Engineer: The target is spermine/spermidine acetyltransferase from Bacillota.

Target sequence: MIHLEQVTKDNWKRAIFVTSDIKDKYPLIENWVMSAAFSIVQSVYETEWDYRIIMDDNHVIGGVLYGIWDYNGTKRYLLCRFVIDVNYQGKGLGQKALPIILRYMYEQYKCNDIYLTVEKSNSRAIHIYEKYGFIATGEVDEGEEVYVLRR

Starting minibinder: MKKENFEKVIDGLIEIGREKGMSEESLKKYKELLNKYIDGFFEAPEEKMALFAAKAFNLMLKLLFELGMSKEEAQEEIMAFLDLVEERIEEVKQ

Predicted starting complex, target first:
């Protein structure tokens, strides 16, 4: 059963190994802000961000960072760094995890709108988001397309 | 926990890279940067120690993946490092 957990003293050594791509040309050195290890550390010191590991029963299958995004003085609730681990990809687990993540964010923030960003080339992720009801806003943030889910 | 224990883990990883045919030039770059992050880990205030540890961890993963290791193999090689990090942070808190 898929659920979210906080990173704890008992699970952090498993949490930091979540990795979406092991063949990458510098996924961890040049863009270390996207790594599980950095995201976890960031969430400890930047209280607007929450890092959660994605569990399927007792298995760590991924991770996600979500939080409060200050967009030109306006508060937006952002789902970001949503990763399914390489060992669990291709099994539809991202599609199953997405509504669960959104439920945690709705309950935590009491919000109506959830935003995310995605690379234009990531057609698989875009398909999943659009199927769930995310729509493109037309905005671009740091080279990524901005999508919103409105309730 | 002494910095020398971390240096031994780094040296072990560098030796694995040498055995698998990585150039001495690349090994030197990895070793220098890993030692730099461990220096930062020991010099940083308590609240920033985890940042330097995360940088070292990411670089260790990159090294081992470049050597063709699976994620499971890399986890086995890095666990000693994680244990040292945890032990040192607990020492600083006390």
């Amino acid at each position: 059963m898929i659920h979210l957990e906080q990173v704890t003293k008992d699970n952090w050594k498993r949490a930091i190994f979540v990795t979406s791509d092991i063949k990458d040309k510098y996924p961890l050195i040049e863009n270390w802000v996207m790594s599980a290890a950095f995201s976890i550390v960031q969430s400890v010191y930047e209280t607007e961000w929450d890092y959660r590991i994605i569990m399927d029963d007792n298995h760590v299958i991924g991770g996600v960072l979500y939080g409060i995004w200050d967009y030109n003085g306006t508060k937006r609730y952002l789902l970001c760094r949503f990763v399914i681990d390489v060992n669990y990809q291709g099994k539809g687990l991202g599609q199953k995890a997405l509504p669960i993540i959104l439920r945690y964010m709705y309950e935590q923030y009491k919000c109506n709108d959830i935003y995310l960003t995605v690379e234009k080339s990531n057609s698989r992720a875009i398909h999943i988001y659009e199927k769930y009801g995310f729509i493109a806003t037309g905005e671009v943030d740091e080279g990524e397309e901005v999508y919103v889910l409105r309730r | 926990m002494k910095k020398e224990n971390f240096e031994k883990v780094i040296d072990g990883l560098i030796e694995i890279g040498r055995e698998k045919g990585m150039s001495e030039e690349s090994l030197k770059k990895y070793k220098e940067l890993l030692n730099k992050y461990i220096d930062g880990f020991f010099e940083a205030p308590e609240e920033k120690m985890a940042l330097f540890a995360a940088k070292a961890f990411n670089l260790m993963l990159k090294l081992l993946f470049e050597l063709g290791m699976s994620k499971e193999e890399a986890q086995e090689e890095i666990m000693a490092f994680l244990d040292l990090v945890e032990e040192r942070i607990e020492e600083v808190k006390q």

Analyst: Every structure and binding effect here is predicted, not measured.

Engineer: Is this binder improved by L51F?

Analyst: It appears so, and F51 is carried forward. In binder helix 3, L51 touches target W32 and F38. Phenylalanine gives up W32, keeps F38 and reaches V41, Q42 and Y45. Its broad ring probably covers this largely hydrophobic surface more fully.

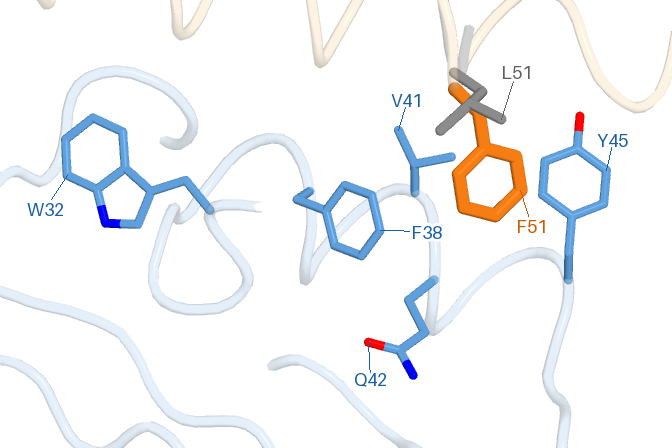
L51F beside target W32, F38, V41, Q42 and Y45, with the old side chain gray, the new one orange and target residues blue. Only one of the repeated predictions is pictured each time, with dashes for its possible hydrogen bonds; a bond that most other predictions lack is treated as absent in the text.

Engineer: How would you tag the variant combining K71G, I78Y and E86K: better, worse or tie?

Analyst: Far worse, with no reliable binding arrangement predicted. In the parent sequence, these helix 4 residues all meet the target: K71 hydrogen-bonds to F17's backbone and pairs with D85, I78 touches F17, and E86 touches W12 and pairs with K13. Lost salt bridges, added bulk and charge repulsion could all contribute, but their effects can't be separated.

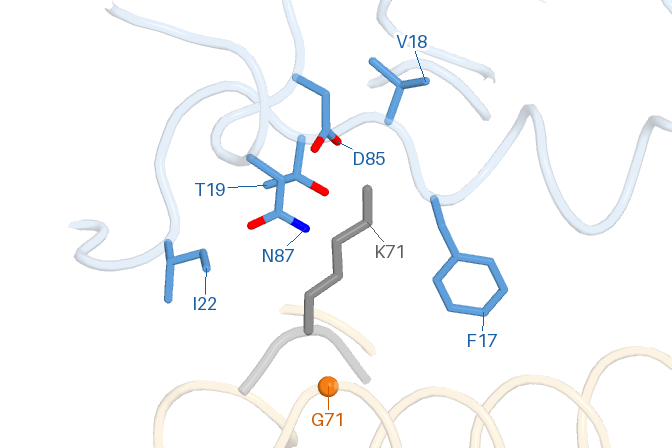
K71G, laid onto the parent's pose, with target F17, V18, T19, I22, D85 and N87.

Engineer: Would swapping the parent sequence for the F65R variant improve our hit?

Analyst: No, it's a predicted setback. F65, in helix 3, rests against target T19 and I22, whereas arginine finds no lasting contact. A flexible, charged side chain seems a poor cover for I22's hydrocarbon surface.

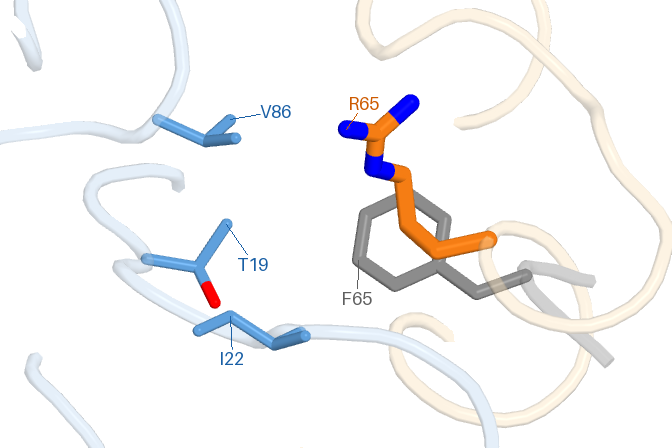
F65R with target T19, I22 and V86.

Engineer: With L82V, is binding tightened or loosened?

Analyst: Tightened, the prediction says, so V82 joins the parent sequence. In helix 4, L82 touches target W12, K13, I16 and F17. Valine keeps all but F17, which binder M79 now meets, while binder N58 settles against target S35. The shorter side chain may let the helices seat more comfortably.

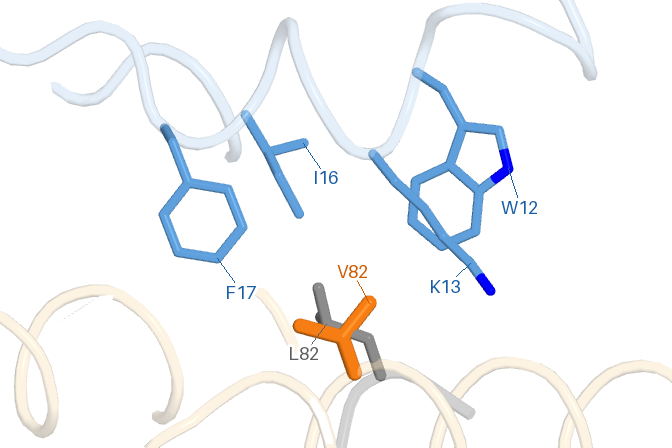
L82V with target W12, K13, I16 and F17.

Engineer: How does predicted affinity change with E47K?

Analyst: It holds steady, so E47 stays. In helix 3, glutamate touches target Y45 and shares a backbone hydrogen bond with it. Lysine keeps the touch without the bond, and binder K55 leaves target F38. Neither those lost contacts nor the charge here seems to matter much.

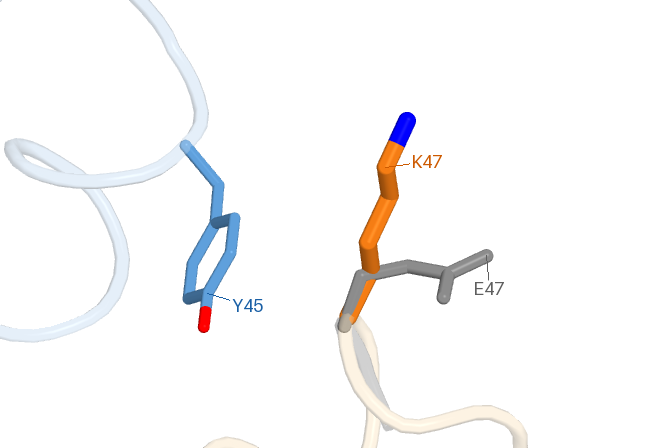
E47K beside target Y45.

Engineer: Does F51E improve the binder?

Analyst: It appears not; predicted binding worsens. Of the ring's target partners, glutamate keeps F38 but loses V41, Q42 and Y45. Binder K55 also leaves F38. A carboxylate is costly to strip of water, and likely suits this patch much less than a ring does.

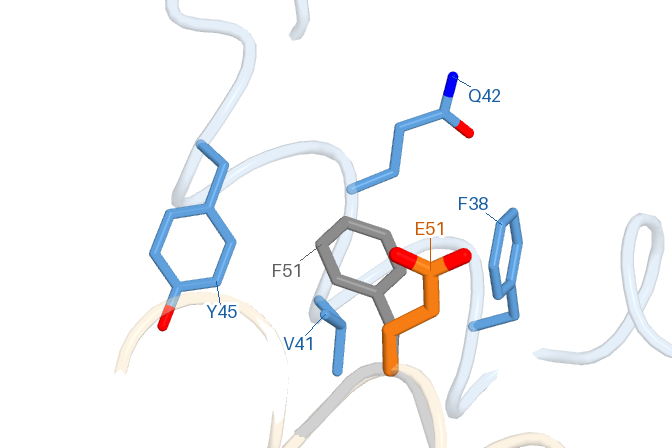
F51E with target F38, V41, Q42 and Y45.

Engineer: Better, worse or tie for F65L?

Analyst: A predicted tie, and F65 stays. Leucine keeps target I22 but loses T19, which binder L61 picks up. Binder M22 and Y30 also reach target Y26. Taken with the arginine variant, this suggests position 65 needs a hydrophobic side chain, though not necessarily a ring.

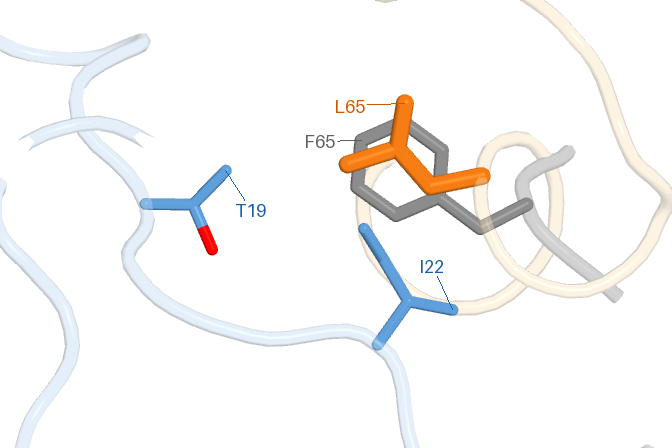
F65L with target T19 and I22.

Engineer: Would moving to the I78W variant be an improvement?

Analyst: No, the prediction is a setback. I78 touches target F17, and tryptophan adds I16. Binder K71 and M79 gain target T19 and K13, respectively, but binder F57 loses F17 and A37, and K71 no longer rests against D85. The bulky ring may crowd its neighbours out of place.

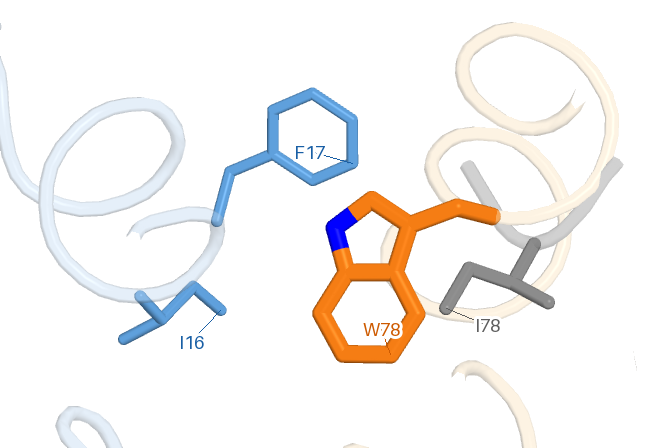
I78W with target I16 and F17.

Engineer: Does A50G tighten or loosen binding?

Analyst: Seemingly neither, so A50 stays. Its methyl group, on helix 3, meets target V41, which glycine only grazes. Binder K55 also loses target F38. This parent seems able to spare those contacts.

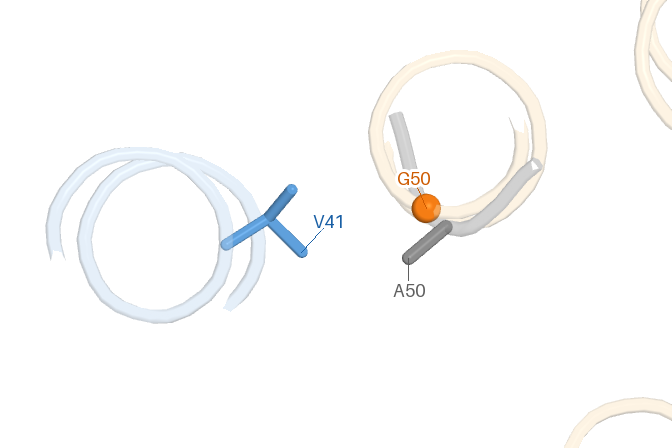
A50G beside target V41.

Engineer: Describe the change in predicted affinity from A54V, N58D and K93S together.

Analyst: Predicted affinity rises, and all are carried forward. In helix 3, valine keeps A54's contacts with target A37 and F38 and adds V41. N58 lies against target W32 and S35, whereas aspartate hydrogen-bonds to S35. Position 93, in helix 4, stays clear of the target. Binder K55 loses target F38, and binder K62 loses its salt bridge to target D24. Fuller hydrophobic packing and the hydrogen bond are plausible causes, but no mutation can be credited alone.

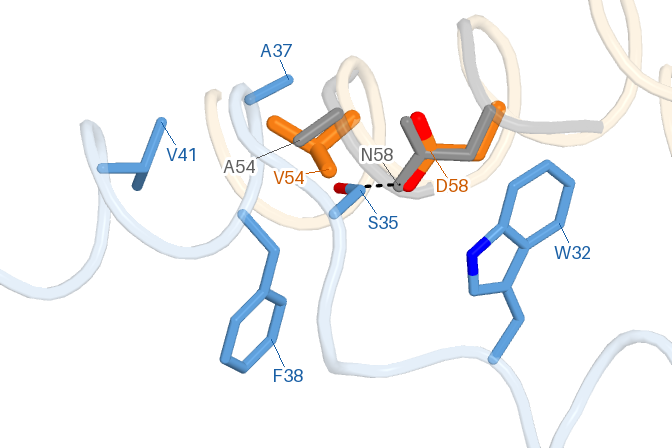
A54V and N58D with target W32, S35, A37, F38 and V41.

Engineer: Is the binder improved by D11E?

Analyst: It appears not; the prediction hardly moves, and D11 stays. This helix 1 position has no lasting target contact with either residue, and the charge is unchanged.

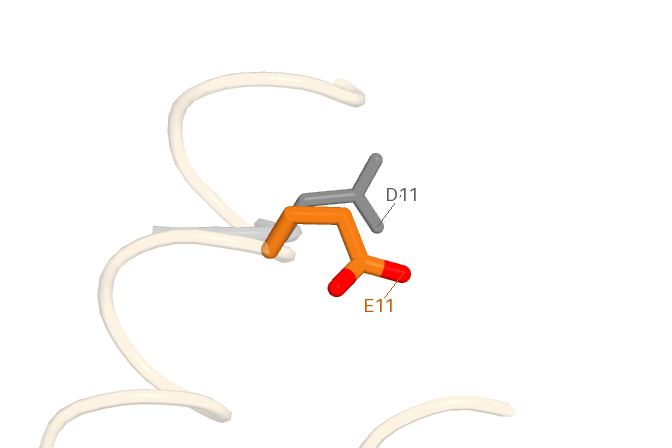
D11E, with no target residue near enough to draw.

Engineer: Which tag fits E87K: better, worse or tie?

Analyst: Tie, as modelled, so E87 stays. Although it follows E86 in helix 4, neither glutamate nor lysine here engages the target, which probably explains why reversing the charge is tolerated.

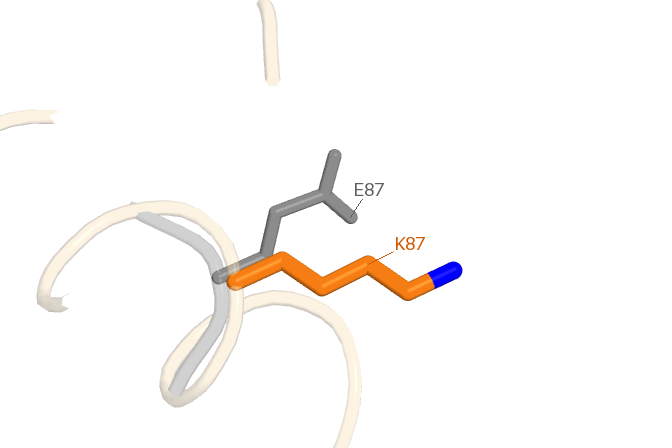
E87K, with no target residue close by.

Engineer: Would the F52Y variant improve on the parent sequence?

Analyst: No, it's a lateral change in the predictions, and we keep F52. Unlike its helix 3 neighbour F51, neither ring holds a contact with the target. Binder K62 gains target L28, with no evident benefit.

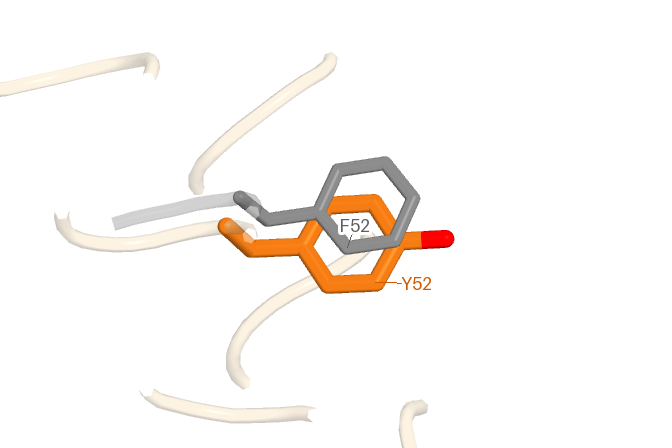
F52Y, with no target residue within drawing range.

Engineer: With I78F, does the grip tighten or loosen?

Analyst: It loosens, by the look of the prediction. Phenylalanine adds target I16 to isoleucine's F17 contact. Binder K62 gains target D24 and L28, and binder M79 gains K13. But binder F51 loses target Q42, and F57 again loses F17 and A37. As with tryptophan, extra bulk seems to disturb the surrounding fit despite the new contacts.

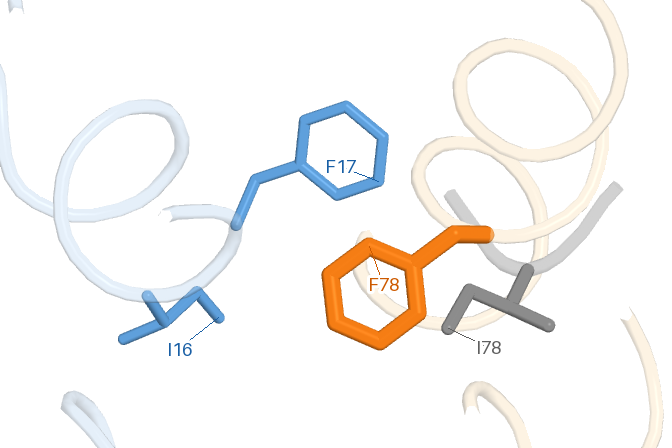
I78F with target I16 and F17.

Engineer: What do L33N, L61A and Q75I together do to predicted affinity?

Analyst: It falls sharply. L33, in helix 2, brushes target I29 and E30, while asparagine keeps no contact. In helix 3, L61 touches target F17, but alanine meets M34 instead. Position 75, in helix 4, touches F17 either way. Binder F57 trades target F17 and A37 for M34, and binder D58 trades its S35 hydrogen bond for the backbone of V33 and M34. That suggests a shifted interface, though no single mutation can be blamed.

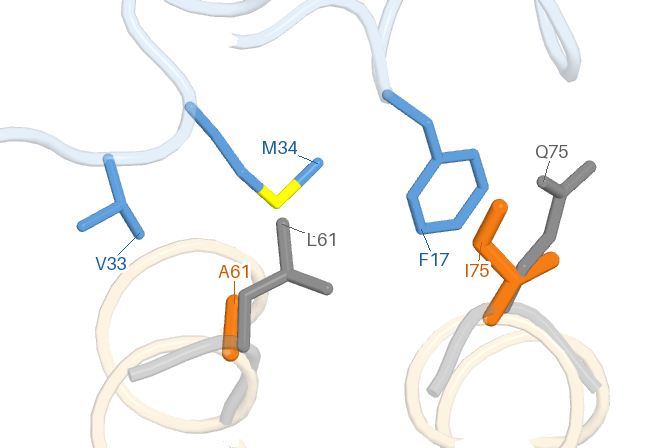
L61A and Q75I with target F17, V33 and M34.

Engineer: Is the binder improved by A50G, now that the parent carries V54, D58 and S93?

Analyst: It appears not; this time predicted binding worsens. Glycine again all but loses alanine's contact with target V41, while binder E47 gains Y45. The contacts don't explain the difference from the earlier tie, but a mutation tolerated in one parent may not be in another.

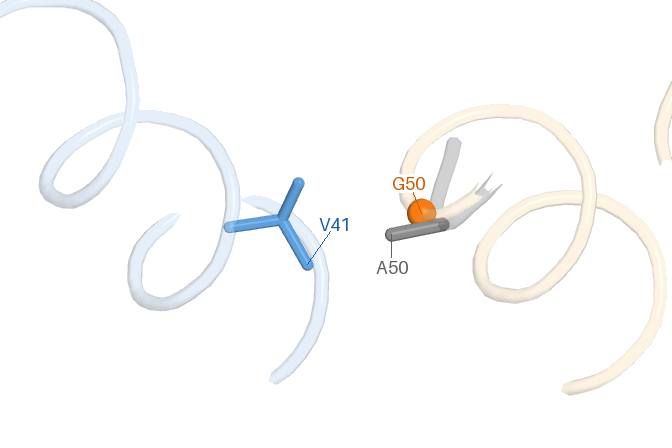
A50G with target V41.

Engineer: Which design is best overall?

Analyst: The one carrying L51F, A54V, N58D, L82V and K93S. Its predicted binding is far better than the starting design's, and its interface is modelled with confidence.

Final sequence: MKKENFEKVIDGLIEIGREKGMSEESLKKYKELLNKYIDGFFEAPEEKMAFFAVKAFDLMLKLLFELGMSKEEAQEEIMAFVDLVEERIEEVSQ

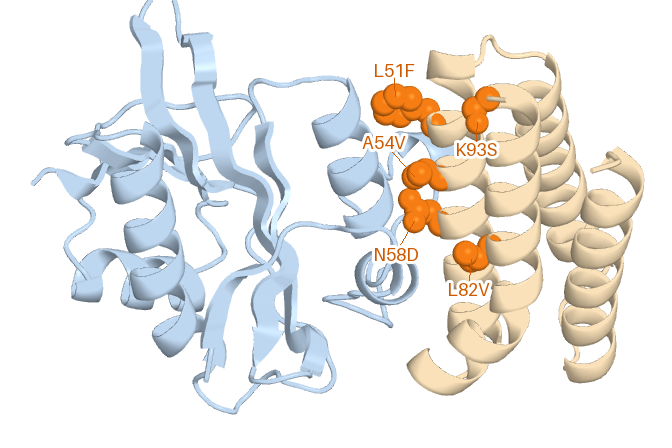
The final complex, with the target pale blue, the binder pale orange and side chains that differ from the start as orange spheres.

Engineer: What does this target want from a binder?

Analyst: The predictions favor well-fitted hydrophobic side chains on helices 3 and 4. For target A37, F38, V41, Q42 and Y45, that means an aromatic ring at binder position 51, with compact A50 and V54 nearby. Target F17 is surrounded by binder F57, L61, K71, Q75, I78 and M79. Isoleucine suits position 78, valine suits 82 against target W12, K13 and I16, and phenylalanine or leucine suits 65 against target I22.

The favored design also has polar links, though these aren't isolated by single mutations: binder D58 to target S35, K62 to Y26's backbone, K71 to D85, E72 to N87, and D83 and E86 to K13.

The predictions argue against glutamate at 51, arginine at 65, large rings at 78 and, in the final design, glycine at 50. They also disfavor both combinations that alter several of target F17's partners at once. The mutations tried at binder positions 11, 47, 52 and 87 make little predicted difference.